# A minibinder against a MarR family regulator

A phenylalanine sits amid the site we are considering, on a helix of a MarR family DNA-binding transcriptional regulator from Streptomycetaceae.

The target sequence: MLRRAVNRLSRRMRAERPHDGLPSGRLGVLAHLYRAGPATPGAMAAALHVQPQSLTRTLAALAADGMVVRNRDAADRRQYVVELTERGFAAMARDVRHGDAWLRERMDTELNDTEREVLRLAAALLDRLAADD

The starting minibinder, 90 residues long: PSIDEVVDEIEKIVLEFLKENGMDSEENKRKVKTLMNIVKRSIKGGGSVEDVAGYVKVLIQIMFRRAGVKLDDEKLNKVLERVRKSLRKL

Structure prediction before any mutation:
């Protein structure tokens, strides 16, 4: 029940995103950089649960579009971190807000206050279950 | 106050901060306009005070990092608290 519900909601939220939006793999990378700040490719691959080769291709595409850059790590100048650019930030924020707007409107029209509070708690629990350790 | 009035207030707060740090170039002012469009959409989409303040925080951090200008965390936090106070008027 839970897995099917999560998958159905996720698919519907993606369907409500604009057709010319970012591929989900690219959006995931940009959202990670927004949340976590500059990160090494290894840290990103671990956090996103993706193969390093797939991440390398995604980062190359994002860099080509000017959405990320590589910089030397301030703490260890021998390695590089990937950073979000202003262009990448704007693209990420536009796509994320479209999906969230649809879901919020559905919650406002289909759920009462108690049900919205239950869902808020459930989201926190889902975040805990999905967290890396 | 209206959403537009709060958005204008936040824009003023951000532009003042940029000016105080020598970061008020025309290019940076255009980036702030882009940020304000994002802020407005987030407010209309039901984004929380913290979601909106997060957008402001991260864009300021990106702008300073890209310019090679050191960003004082304490000063940034004060700006973000002013942004949160403006948002709470809604």
């Amino acid at each position: 029940m839970l897995r099917r519900a999560v998958n159905r909601l996720s698919r519907r939220m993606r369907a409500e995103r604009p057709h010319d939006g970012l591929p989900s793999g690219r959006l995931g990378v940009l959202a990670h950089l927004y949340r976590a700040g500059p990160a090494t490719p290894g840290a990103m691959a671990a956090a996103l649960h993706v193969q390093p080769q797939s991440l390398t291709r995604t980062l190359a595409a994002l860099a080509a579009d000017g959405m990320v850059v590589r910089n030397r790590d301030a703490a260890d100048r021998r390695q590089y971190v990937v950073e979000l650019t202003e262009r990448g930030f704007a693209a990420m924020a536009r796509d994320v807000r479209h999906g969230d707007a649809w879901l919020r409107e559905r919650m406002d029209t289909e759920l009462n206050d108690t049900e919205r509070e239950v869902l808020r708690l459930a989201a926190a629990l889902l975040d805990r279950l999905a967290a890396d350790d | 106050p209206s959403i537009d009035e709060v958005v204008d207030e936040i824009e003023k707060i951000v532009l003042e901060f940029l000016k105080e740090n020598g970061m008020d170039s025309e290019e940076n002012k255009r980036k702030v306009k882009t940020l304000m469009n994002i802020v407005k959409r987030s407010i209309k989409g039901g984004g929380s005070v913290e979601d909106v303040a997060g957008y402001v925080k991260v864009l300021i951090q990106i702008m300073f990092r890209r310019a090679g200008v050191k960003l004082d965390d304490e000063k940034l936090n004060k700006v973000l608290e002013r942004v949160r106070k403006s948002l709470r008027k809604l």

That phenylalanine is the target's F89. The binder's helices 2 and 3 surround it with L35, I38, Y55, V58, L59 and I62, while its K31, R65 and R66 meet nearby target glutamates. Every structure and every change in binding here is computed by a model rather than measured. Each mutant is built on, and compared with, the best design so far, which we call the baseline.

## Helix 3 and the target's glutamates

What happens to predicted affinity when R65V is introduced into the binder? It falls. R65, on helix 3, lies against the target's P38 and forms a salt bridge with E83. The mutant cannot be placed confidently, plausibly because valine has neither the reach nor the charge for that pairing.

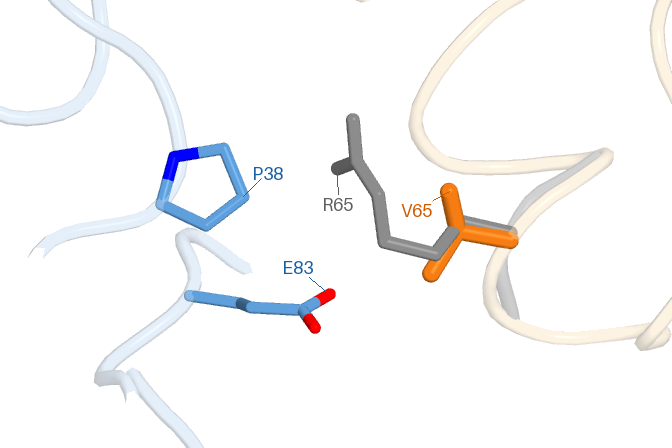
R65V overlaid on the earlier pose near P38 and E83, with the old side chain gray, the new one orange and target residues blue. In every panel, a dashed line is a polar contact in that particular model; the description keeps to bonds found in a majority of the models.

Is I62M deleterious to modelled binding? Yes, it is. I62 nestles among the target's L84, T85, E86 and F89, whereas the methionine mutant has no reliable docking. Both side chains are hydrophobic, so isoleucine's compact, branched shape may be what matters.

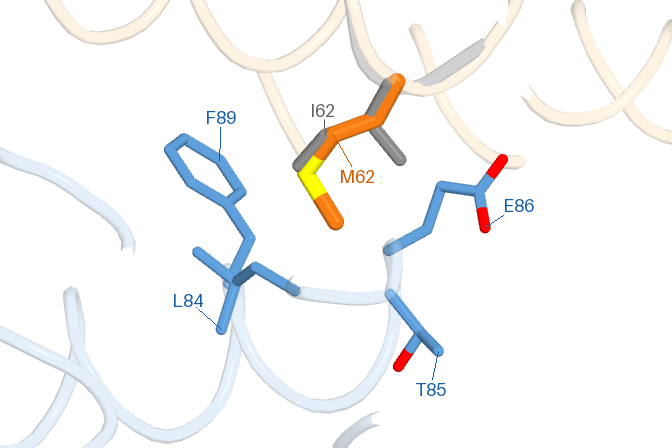
I62M overlaid on the earlier pose, with target residues L84, T85, E86 and F89.

Can you tell me whether L59R tends to improve or spoil binding? It is predicted to spoil it. L59 touches the target's E86 and F89. Arginine could in principle pair with the glutamate, but no convincing complex emerges, perhaps because a charge sits poorly beside F89.

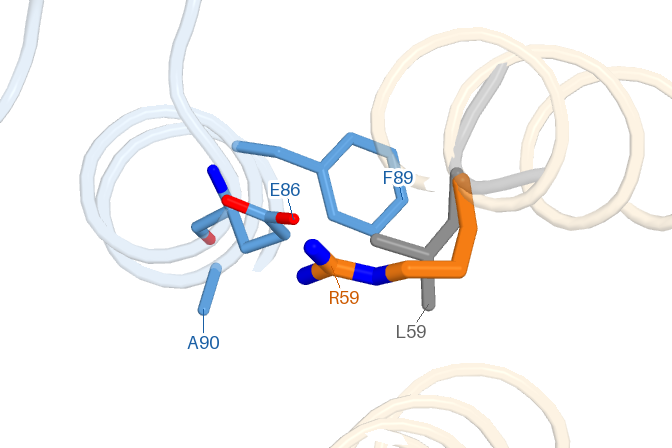
L59R overlaid on the earlier pose, with target residues E86, F89 and A90.

## Helix 2 opposite the target's R97

What does R41D do to computed affinity? It rises sharply. On helix 2, R41 has no steady partner, while D41 makes a backbone hydrogen bond with the target's R97. Reversing the charge probably turns repulsion between arginines into attraction. This mutant becomes the baseline.

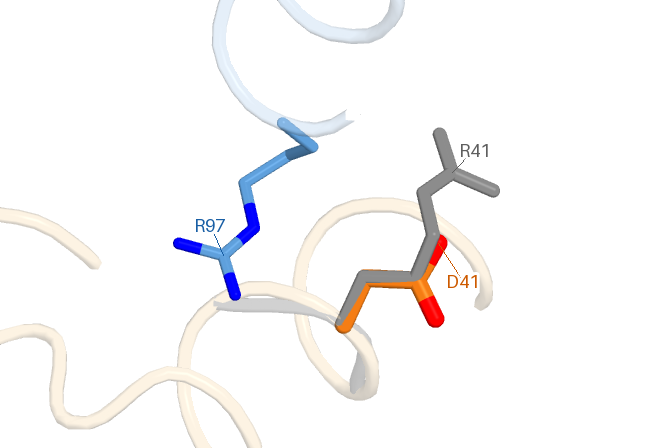
R41D beside target R97, with the old binder overlaid on the new pose.

Is D41E/V58L deleterious? Yes, severely so in the prediction. In the baseline, D41 bonds to R97, and V58 on helix 3 rests against the target's Y34 and F89. Both replacements keep the chemistry and add a carbon, yet the binder's placement becomes uncertain. We cannot say which is responsible.

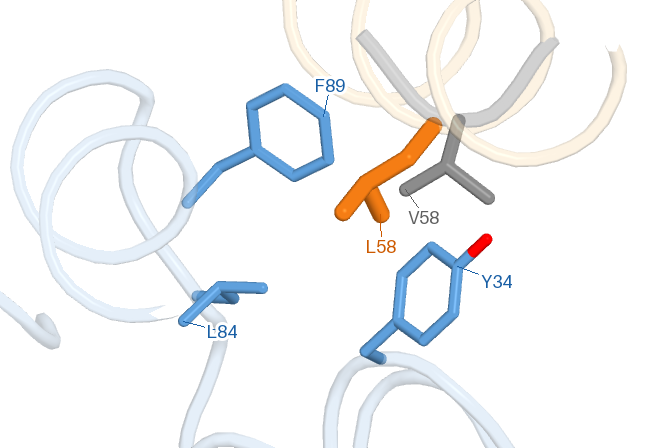
The V58L replacement, with target residues Y34, L84 and F89.

Would you expect D41N to improve or spoil binding? It spoils predicted binding badly. Asparagine still touches the target's R97, but the backbone hydrogen bond is gone. Since it is nearly the size of aspartate, the loss suggests that negative charge matters here.

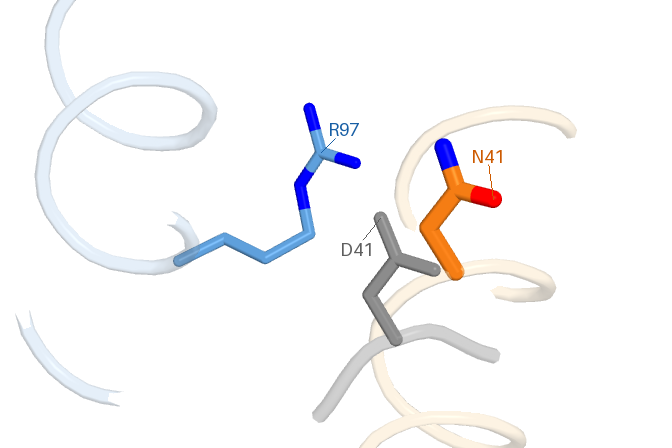
D41N beside target R97.

## Along helix 3 and its flanks

How does modelled affinity respond to V58D? It drops steeply. Valine offers a nonpolar surface to the target's Y34 and F89, and with aspartate the model settles on no clear arrangement. Burying a carboxylate against those rings would likely cost it its water with little in return.

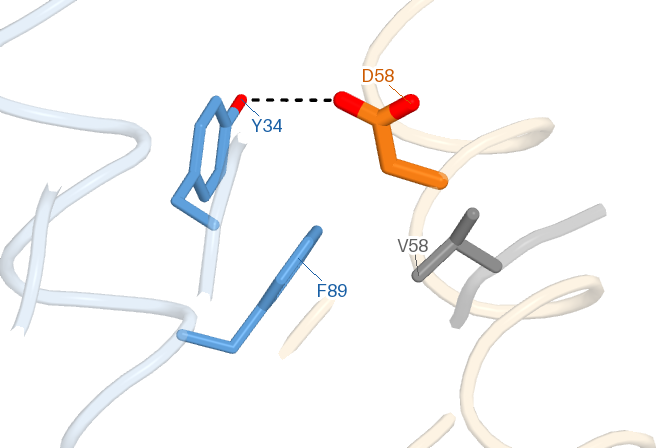
V58D with target residues Y34 and F89.

Does I62T harm predicted binding? Yes, greatly. Threonine keeps isoleucine's branching but brings a smaller, polar group to the target's L84, T85, E86 and F89, and no dependable complex results. Taken with methionine, this suggests that the position needs both shape and hydrophobic bulk.

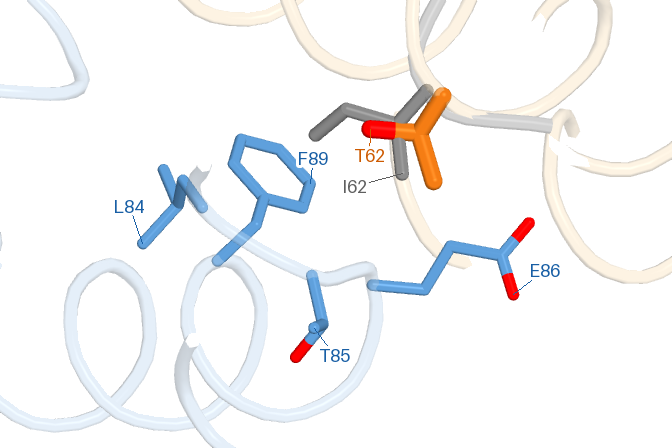
I62T with target residues L84, T85, E86 and F89.

Does D51G/V58L tend to improve binding or spoil it? Computed binding is far worse, and the docking is uncertain. The binder's D51 has no consistent target contact, though glycine could loosen helix 3, and leucine may crowd the target's Y34 and F89. V58L now appears in two poor mutants, which casts suspicion on it without isolating it.

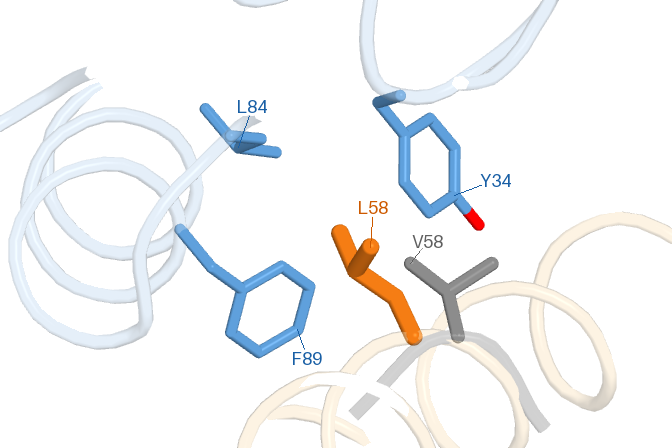
The V58L replacement beside target residues Y34, L84 and F89.

What happens to predicted affinity with M63R? It falls a long way. M63 only grazes the target's E86, yet the arginine mutant cannot be positioned with confidence. So faint a contact does not explain so large a loss.

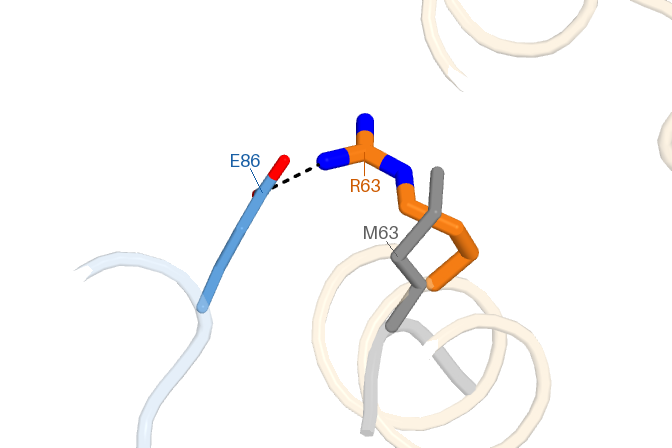
M63R beside target E86.

Is K31R/G46E deleterious? No, it is neutral in the model. On helix 2, R31 still touches the target's E86 but lacks lysine's salt bridge, while loop position 46, unengaged in the baseline, gains one with the target's R120. The effects may cancel, or both may be small. Neither replacement is kept.

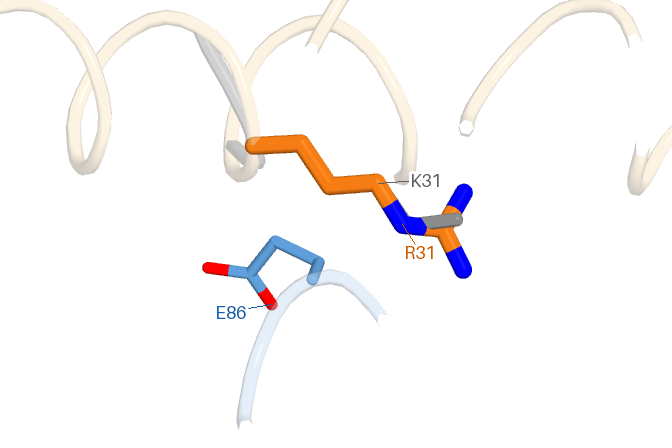
K31R beside target E86, with the old binder overlaid on the new pose.

Could you say whether R65V/R66L improves or spoils binding? It is predicted to spoil it severely. In this baseline, R65 lies against the target's P38 and E83, and R66 forms a salt bridge with E86. Without the arginines no trustworthy placement is found, plausibly because this acidic patch loses its complementary charges. The share due to R66L is unknown.

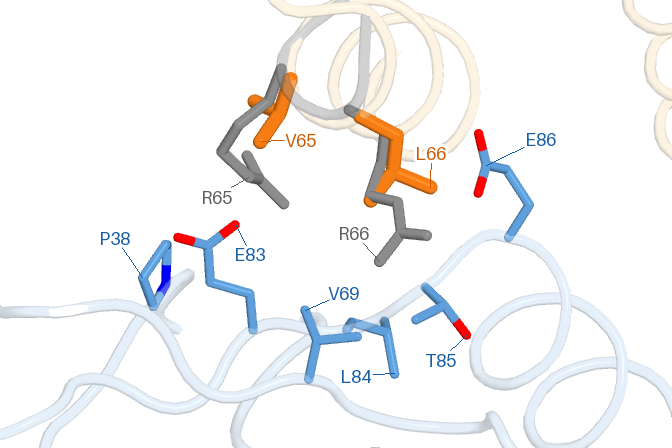
R65V/R66L overlaid on the earlier pose, with target residues P38, V69, E83, L84, T85 and E86.

Where does computed affinity go with L59Y? It rises. Tyrosine meets the same target residues as leucine, E86 and F89, so new partners do not explain the gain. Its broad, uncharged ring may cover them better than leucine or arginine can. Y59 joins D41 in the baseline.

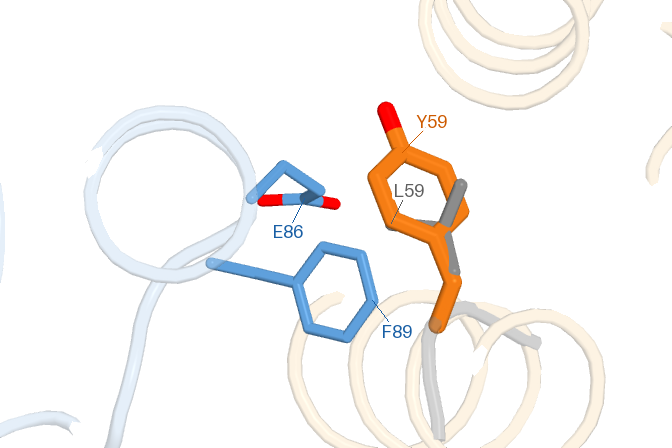
L59Y with target residues E86 and F89.

Is Y59L/R66I deleterious to predicted binding? Yes, strongly. Leucine keeps contact with the target's E86 and F89, while position 66 goes from resting on T85 to merely brushing E86. Undoing the tyrosine presumably costs something, and the size of the fall hints that losing the arginine does too.

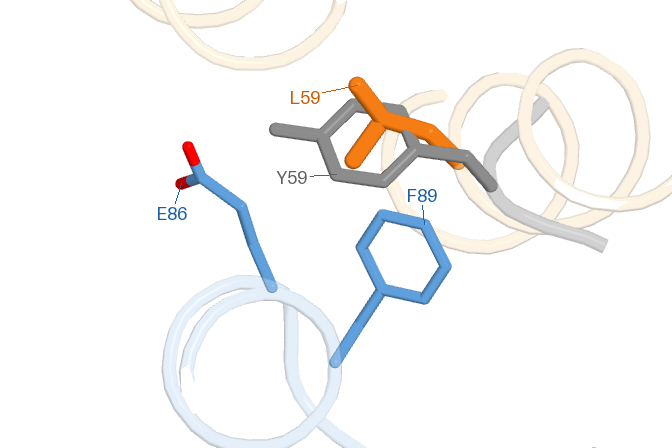
The Y59L replacement, with target residues E86 and F89.

## The loop and the target helix beyond F89

Do you think G45V/G47Y improves or spoils binding? It improves modelled binding. At the end of helix 2, V45 keeps glycine's backbone hydrogen bond to the target's R104 and adds packing against R97 and A101. In the loop, where G47 has no regular partner, Y47 lies against R97 and D100 and hydrogen-bonds to the latter. Elsewhere, the binder's R65 loses touch with E83. The added surface probably helps, though neither replacement can be credited alone. Both enter the baseline.

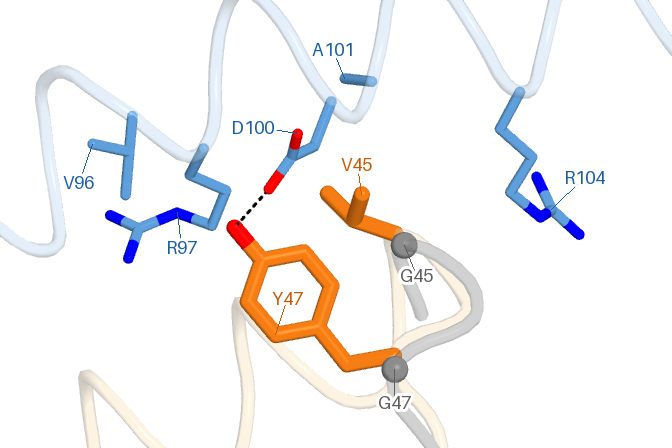
G45V/G47Y with target residues V96, R97, D100, A101 and R104.

What happens to predicted affinity when Y55D is introduced? It falls. Y55, on helix 3, spans the target's Y34, F89 and A93. Aspartate still touches F89, hydrogen-bonds to Y34 and forms a salt bridge with R97. The binder's I38, S42 and V45 also gain contacts, with A93, R97 and D100 respectively. However, D41 loses its packing and salt bridge with R97, and V45 loses R97 too. The new aspartate seems to compete for an arginine already engaged, while giving up an aromatic ring.

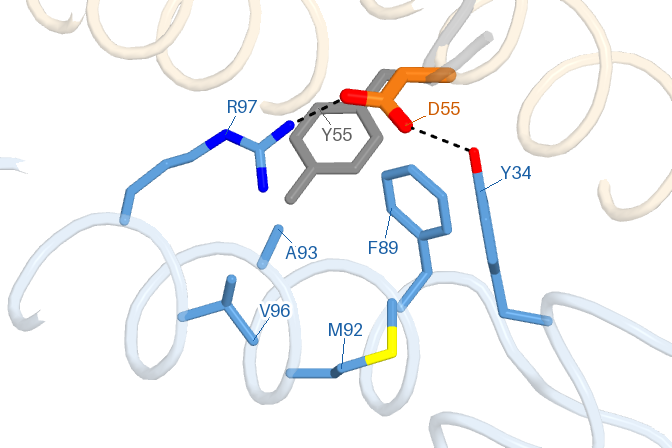
Y55D with target residues Y34, F89, M92, A93, V96 and R97.

## The whole interface

The best design of the series is R41D/G45V/G47Y/L59Y, which ranks far above the start and has a confidently predicted interface.

Its sequence: PSIDEVVDEIEKIVLEFLKENGMDSEENKRKVKTLMNIVKDSIKVGYSVEDVAGYVKVYIQIMFRRAGVKLDDEKLNKVLERVRKSLRKL

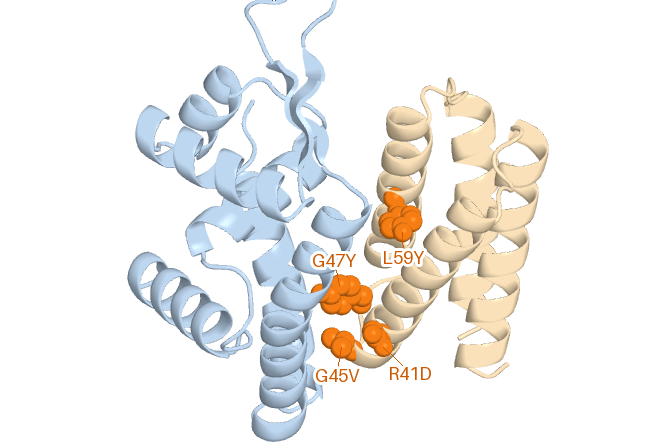
The final complex, with the target pale blue, the binder pale orange and the side chains that differ from the start as orange spheres.

Around the target's F89 and Y34, the predictions favor a closely fitted, uncharged surface: tyrosines at binder positions 55 and 59, valine at 58 and isoleucine at 62, with the untested I38 alongside. At the edges they favor complementary charge, with aspartate at 41 facing the target's R97 and arginines at 65 and 66 near its E83 and E86. Valine at 45 and tyrosine at 47, taken together, extend the interface along the target helix.

They disfavor charged side chains at binder positions 55, 58 and 59, arginine at 63, methionine or threonine at 62, arginine or asparagine at 41, and trading the arginines at 65 and 66 for shorter nonpolar groups. Even conservative replacements can be costly in these models, so match each side chain's shape as well as its chemistry.